Nanobody substitutions against a bacterial PIN domain protein

The target, a bacterial PIN domain protein: MILIDSCGWLEFLADGPLAEDFAPYFKKPEEILTPAIVIYEVTKKIWQEQGKEKALLIAAQMQQTKIVPLDINLALGAAEVAIRYGLPMADAIIYATGSAFGCRVVTSDQHFKDLPGVIYFAK

The starting nanobody: EVQLVESGGGLVQAGGSLRLSCAASGSISDALSMGWYRQAPGKQRVVVASIFELGTPYYSNSVKGRFTISRDNAKNTVYLQMNSLKPEDTAVYYCWLLDEKGDNYWGQGTQVTVSS

The site is a mostly helical patch of the target, spanning Asn73 to Tyr85 and Tyr95 to Phe101. Loops contribute Asp71, Gly102 to Arg104, Pro116 and Gly117. Numbering is sequential along each chain and follows no antibody scheme.

All structures and changes in binding here are computed predictions, not measurements. Each variant makes substitutions in the working design, the best nanobody so far, and is compared with it.

1. Binder Ser33 in CDR1 rests against target Ser99 and hydrogen bonds to its backbone, while binder Gly102 in CDR3 only grazes target Arg104, Pro116 and Gly117. How does S33Q+G102E fare?

Result: It scores far below the starting design, which is kept. The nanobody can no longer be placed reliably on the target, so there are no new contacts to interpret. Either larger side chain might crowd the interface, but their effects cannot be separated.

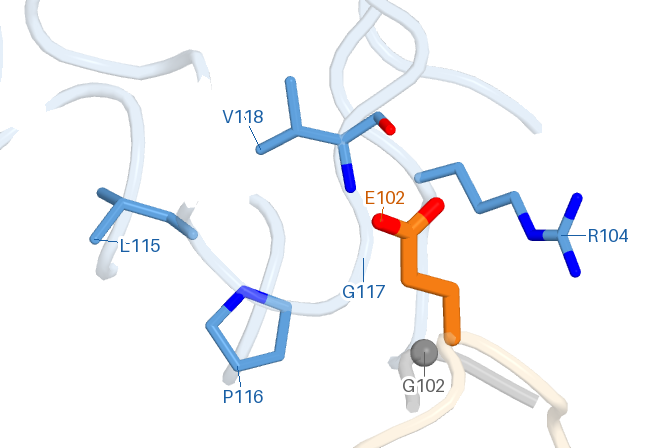
G102E is shown with the old residue in gray, the new side chain in orange, and target residues including Arg104, Pro116 and Gly117 in blue. Dashes in these pictures mark polar contacts in a single prediction; some don't hold up in repeat predictions, and the text doesn't count them.

2. In CDR2, binder Leu54 lies against target Glu80 and uses its backbone to hydrogen bond to it. What does L54K do?

Result: The variant scores about level with the working design and is not adopted. Lysine keeps both contacts, though its positive charge sits near target Arg84. The backbone bond does not require leucine, which may explain the tolerance.

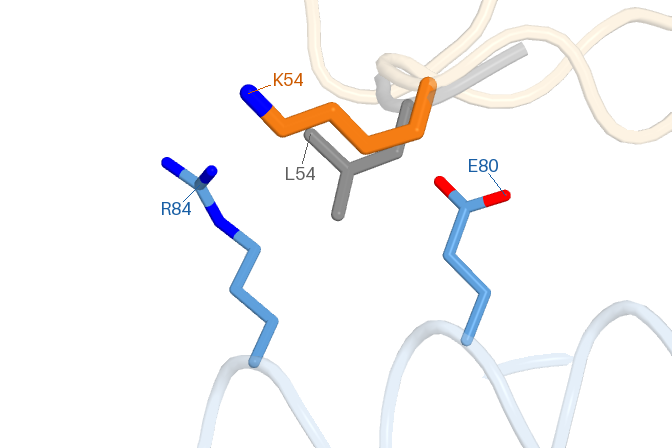
L54K is shown beside target Glu80 and Arg84.

3. Binder Thr56 in CDR2 touches target Leu76 and hydrogen bonds to target Glu80 through both backbone and side chain. Nearby, binder Tyr58 covers target Asn73, Leu74, Ala100 and Phe101. What follows from T56A+Y58F?

Result: It underperforms heavily in silico and is dropped. Phe58 retains the tyrosine's contacts and Ala56 still reaches Leu76, but both bonds from position 56 to Glu80 vanish, as does binder Phe52's contact with that glutamate. This points toward T56A, although neither substitution is tested alone.

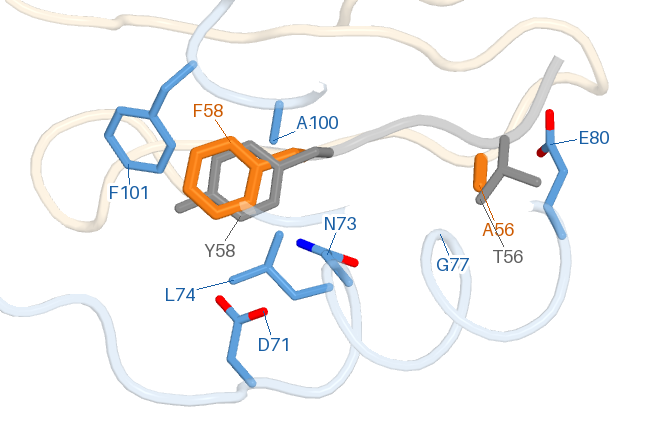
T56A+Y58F is shown with target Asn73, Leu74, Glu80, Ala100 and Phe101.

4. Binder Leu54 contacts target Glu80, and binder Glu100 in CDR3 just brushes target Pro116. How does L54H+E100Y compare?

Result: This pair scores below the working design, which stays. His54 keeps the Glu80 contacts and adds packing and a hydrogen bond with target Arg84, while Tyr100 settles on Pro116. However, Glu80 loses its bonds to the backbones of binder Glu53 and Thr56 and its contact with binder Phe52. Those losses plausibly outweigh the additions.

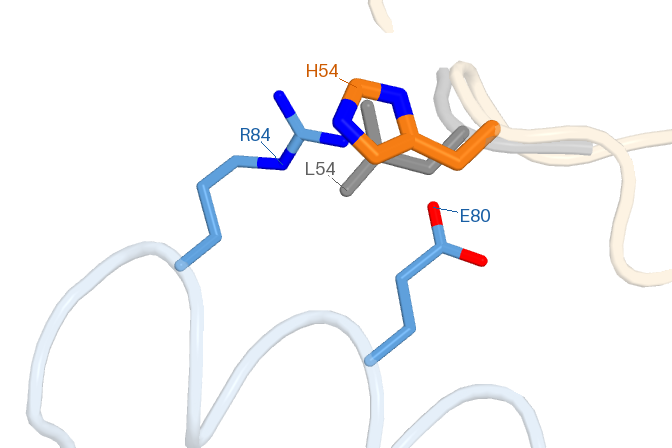
L54H is shown next to target Glu80 and Arg84.

5. Binder Ser33 touches and hydrogen bonds to target Ser99, which binder Leu98 in CDR3 scarcely reaches. What is the effect of S33T+L98F?

Result: The variant scores above the working design and replaces it. Thr33 keeps the serine's contacts, and Phe98 spreads over target Ser99, Gly102, Cys103 and Arg104. Binder Tyr37 stops packing against target Phe101, and binder Trp96 leaves target Ala100. The broad ring covering the loop is a likely benefit, but threonine may contribute too.

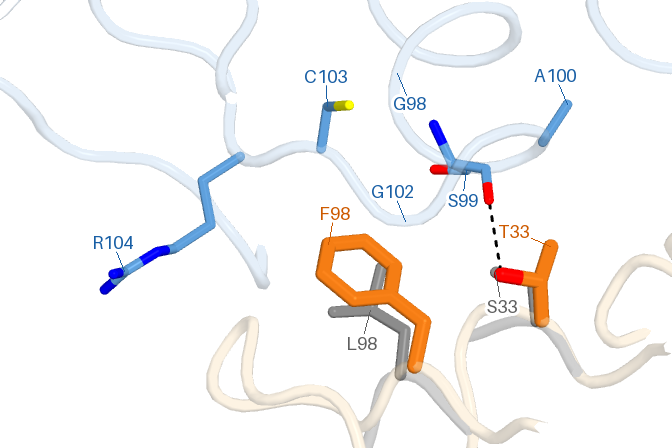
S33T+L98F is shown with target Ser99, Gly102, Cys103 and Arg104.

6. Binder Glu100 makes only glancing contact with target Pro116 and Gly117. What happens when E100R reverses its charge?

Result: It outperforms the working design in silico and is carried forward. Arg100 lies against Pro116, hydrogen bonds to target Tyr85 and forms a backbone-to-backbone bond with Gly117. Binder Glu53 also gains a bond to Tyr85. Arginine's reach and hydrogen bond donors apparently more than offset the like charge of nearby target Arg84.

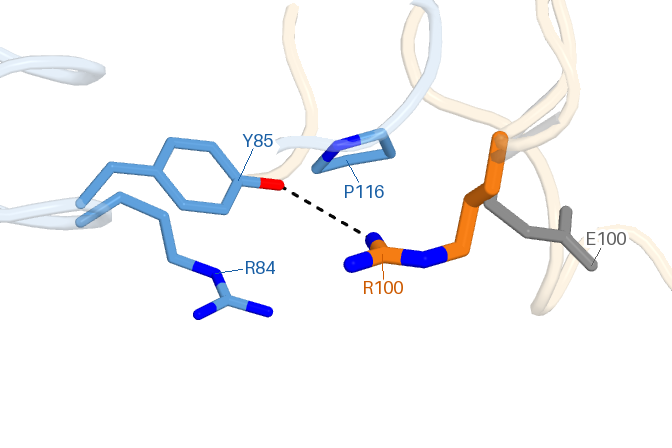
E100R is shown with target Arg84, Tyr85 and Pro116.

7. Binder Phe52 in CDR2 sits among target Gly77, Glu80, Val81, Ala96, Ser99 and Ala100. What does F52Y change?

Result: The score hardly moves, and the working design keeps Phe52. Tyrosine preserves the packing and adds a hydrogen bond to the backbone of Ala96. That bond may only repay the cost of taking a hydroxyl out of water.

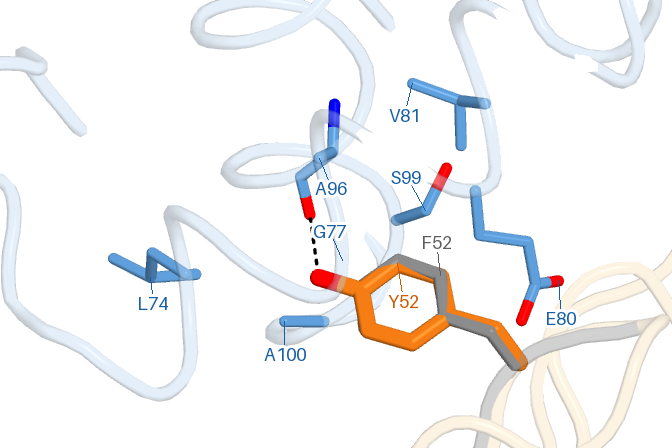
F52Y is shown among target Gly77, Glu80, Val81, Ala96, Ser99 and Ala100.

8. Binder Met34 in CDR1 has no persistent contact with the target, while Phe52 occupies the pocket just described. How does M34V+F52Y fare?

Result: Together they score above the working design, and both are kept. Tyr52 again bonds to the backbone of target Ala96, binder Glu53 now leans on target Tyr85, and Val34 stays out of the interface. Comparison with variant 7 credits M34V, at least alongside Tyr52. Its own contacts offer no explanation, so an indirect effect on loop shape is possible.

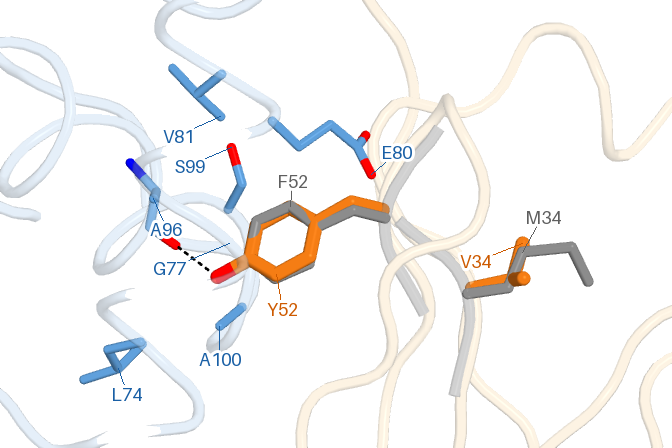
M34V+F52Y is shown with target Gly77, Glu80, Val81, Ala96 and Ala100.

9. Binder Leu54 now touches target Arg84 as well as Glu80, and retains its backbone bond to the latter. What does L54P do?

Result: Proline underperforms in silico, so leucine stays. Pro54 touches both residues, but it has no amide hydrogen and the bond disappears. Binder Tyr52 loses contact with target Glu80 and Val81, and binder Thr33 its packing on target Ser99, though binder Thr56 gains target Gly77. The missing donor and a constrained backbone probably unsettle the loop.

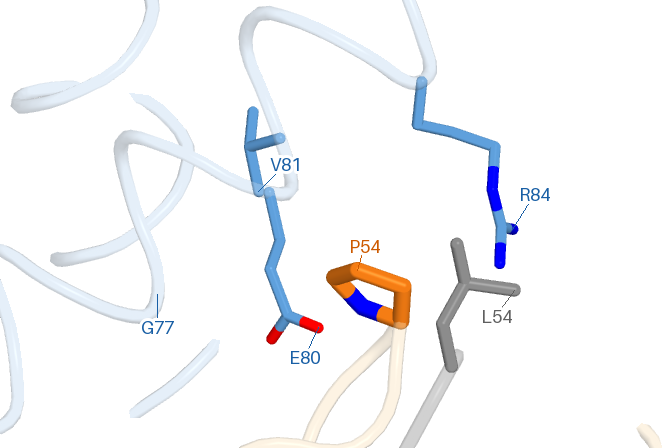
L54P is shown with target Gly77, Glu80, Val81 and Arg84.

10. Binder Thr56 rests on target Leu76 and Glu80, bonding to Glu80 through its backbone and its hydroxyl. How does T56Y compare?

Result: It scores below the working design and is set aside. Tyr56 contacts target Asn73, Leu76 and Gly77 and keeps the backbone bond, but loses the side-chain bond and packing with Glu80. Its hydroxyl probably lies too far out to stand in for threonine's.

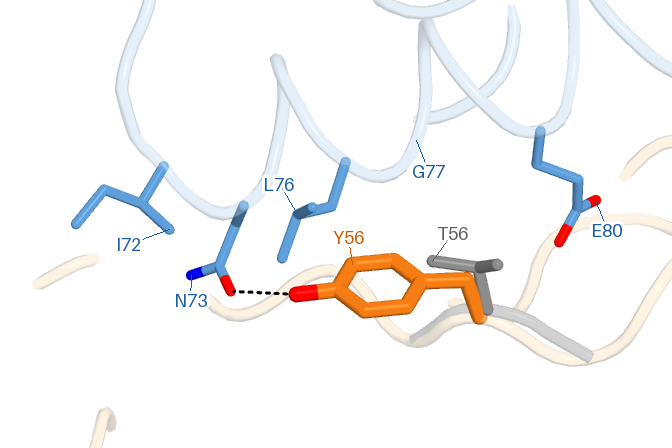
T56Y is shown with target Asn73, Leu76, Gly77 and Glu80.

11. The backbone of binder Tyr59 in CDR2 hydrogen bonds to target Asn73, and binder Trp96 in CDR3 lies against target Phe101 and Gly102. What comes of Y59F+W96A?

Result: The variant roughly ties with the working design, which is retained. Phe59 keeps the backbone bond. Ala96 has no lasting target contact, while binder Tyr37 gains a bond to the backbone of target Gly102. Either the tryptophan's packing adds little, or the other changes compensate for it.

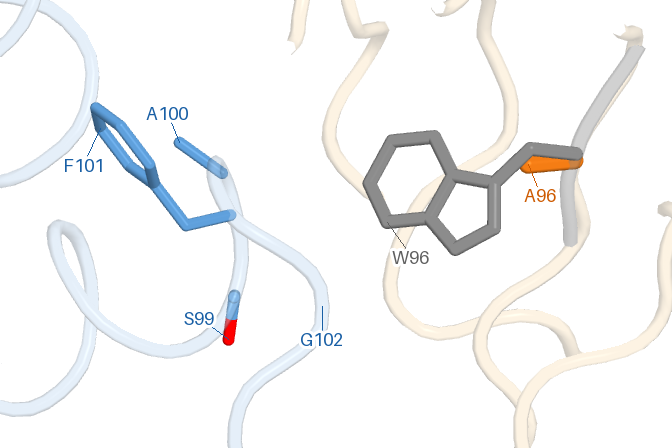
W96A is shown with target Ser99, Ala100, Phe101 and Gly102.

12. Binder Tyr52 fills its pocket and bonds to target Ala96, while binder Tyr58 covers target Asn73, Leu74, Ala100 and Phe101. What is the effect of Y52Q+Y58R?

Result: The score falls far below that of the working design, and both tyrosines stay. Gln52 merely skims the pocket. Arg58 forms a salt bridge with target Glu80, bonds to the Asn73 backbone and touches target Asn73 and Leu76, but leaves Leu74, Ala100 and Phe101. Binder framework residues Tyr37 and Val47 lose Phe101 too, and binder Thr33 loses its packing. New polar contacts seem unable to replace rings on this largely nonpolar surface, though each substitution's share is unknown.

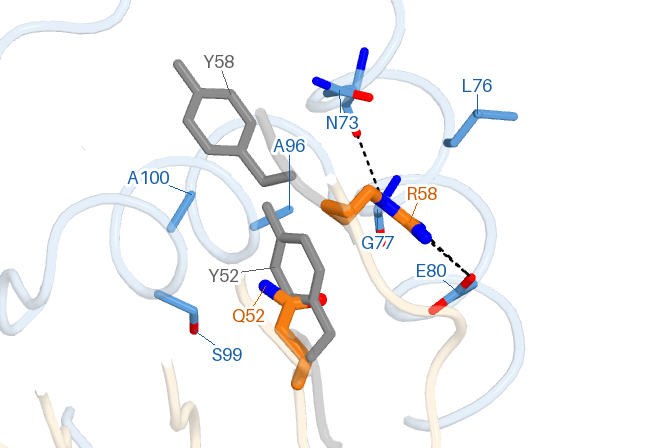
Y52Q+Y58R is shown with target Asn73, Leu76, Glu80, Ala96 and Ala100.

13. Binder Phe98 lies across target Ser99, Gly102, Cys103 and Arg104. What happens with F98S?

Result: Serine scores below phenylalanine and is not kept. It only grazes Gly102, and binder Glu53 stops packing against target Tyr85. Salt bridges from binder Lys64 to target Asp71 and from binder Asp103 to target Arg104 appear without rescuing the variant. This supports the idea that the ring's coverage matters.

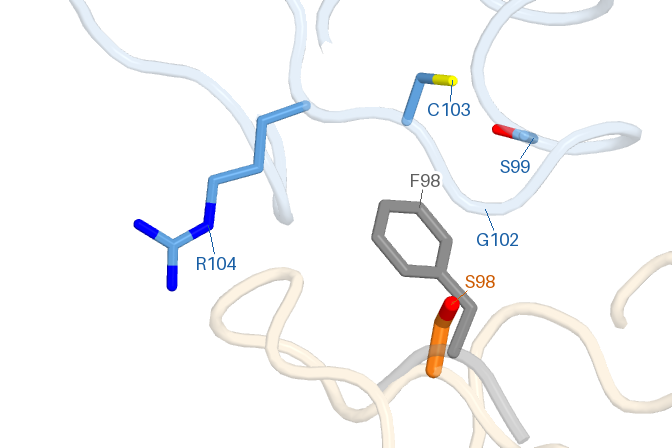
F98S is shown with target Ser99, Gly102, Cys103 and Arg104.

14. Binder Leu54 lies against target Glu80 and Arg84, with its backbone bonded to Glu80. How does L54K fare in the present working design?

Result: This time it underperforms in silico, and Leu54 remains. Lys54 keeps the backbone bond and touches the like-charged Arg84 but no longer packs against Glu80, and binder Tyr52 loses target Val81. The like charges were also close in variant 2, so repulsion alone is an incomplete explanation. The lost packing may be the difference.

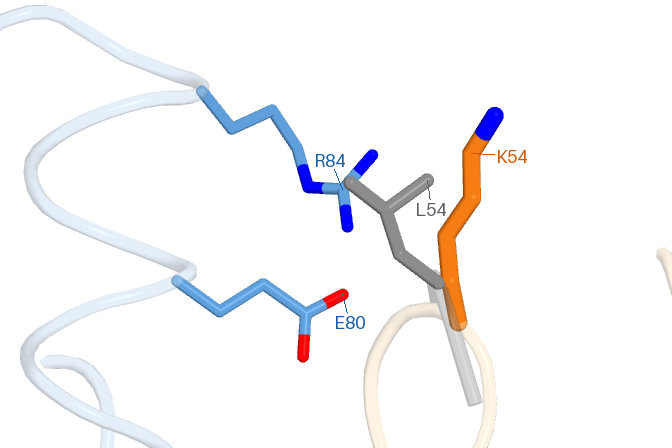
L54K is shown with target Glu80 and Arg84.

15. Binder Ser50 in CDR2 hydrogen bonds to the backbone of target Ala100, and binder Thr56 touches target Leu76 and grips target Glu80. What does S50Y+T56N do?

Result: It scores far below the working design and is discarded. Tyr50 touches Ala100 without the bond, and Asn56 keeps only the backbone bond to Glu80. Binder Glu53 and Tyr58 gain some packing, but binder Thr33 loses its own, and binder Tyr37 and Val47 part from target Phe101. Bulk at position 50 may shift the nanobody while position 56 loosens its hold, but the two effects are not separated.

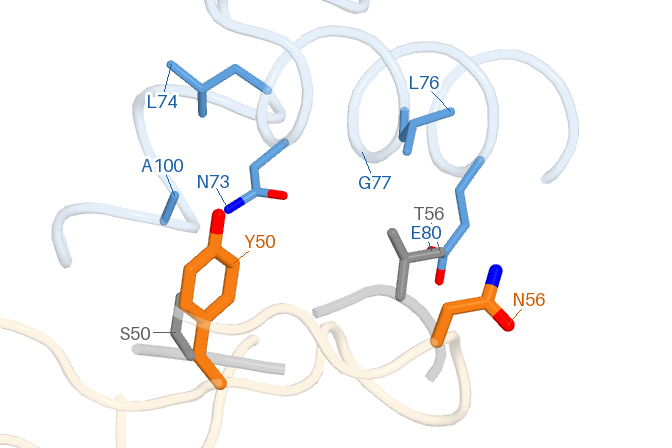
S50Y+T56N is shown with target Leu74, Leu76, Gly77, Glu80 and Ala100.

16. Binder Gly55 in CDR2 bonds to target Glu80 through its backbone, and binder Thr56 does so through backbone and hydroxyl. How does G55N+T56I compare?

Result: The pair underperforms in silico, leaving the working design unchanged. Asn55 hardly reaches the target, Ile56 rests on target Gly77 and Glu80, and neither hydrogen bonds to Glu80. Binder Thr33 and Tyr52 also lose packing. Isoleucine lacks the hydroxyl and replacing glycine may reshape the turn, so either could be responsible.

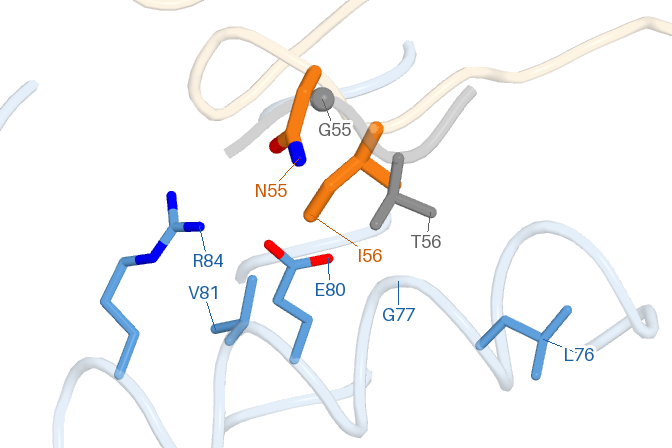
G55N+T56I is shown with target Leu76, Gly77, Glu80 and Arg84.

The best design overall is variant 8, which carries S33T+M34V+F52Y+L98F+E100R. It scores far above the start, and its interface is predicted with confidence.

Its sequence: EVQLVESGGGLVQAGGSLRLSCAASGSISDALTVGWYRQAPGKQRVVVASIYELGTPYYSNSVKGRFTISRDNAKNTVYLQMNSLKPEDTAVYYCWLFDRKGDNYWGQGTQVTVSS

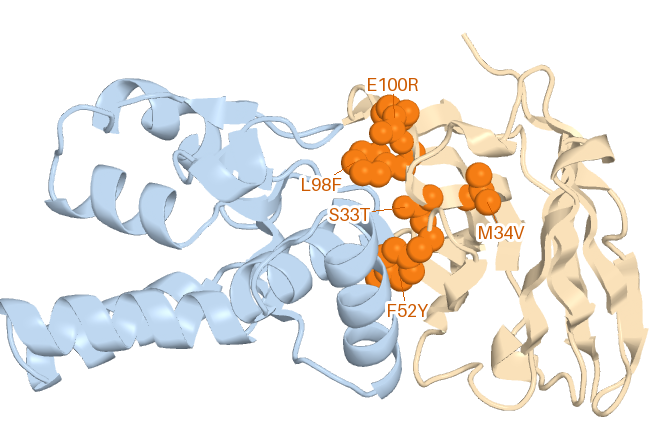
The final complex is shown with the target in pale blue, the binder in pale orange and the side chains that differ from the start as orange spheres.

What does this target want from a binder? The predictions favor a CDR2 loop that surrounds target Glu80 with hydrogen bonds, from the backbone of binder positions 53 to 56 and from the Thr56 hydroxyl. Every variant replacing Thr56 scores lower, although only T56Y tests it alone. The favored loop also has Glu53 paired with target Arg84, an uncharged leucine at 54 and glycine at 55.

The predictions also favor aromatic rings at binder position 52, between the target helices, at 58, over target Leu74 and Phe101, and at 98, along target Gly102 to Arg104. Small hydroxyl side chains at binder positions 33 and 50 reach the target backbone. Arginine at binder position 100 engages target Tyr85, Pro116 and Gly117, and valine at 34 appears to help indirectly. Binder Trp96 and the Tyr59 hydroxyl look dispensable, at least when changed together.

The modelled outcomes argue against proline at binder position 54, lysine there in the final design, and serine at 98. Less certainly, since the evidence comes from paired substitutions, they argue against much larger residues at binder positions 33, 50, 55 and 102, and against flexible polar chains at 52 and 58. An added salt bridge or hydrogen bond is not expected to improve binding if it costs the aromatic packing or the hold on target Glu80.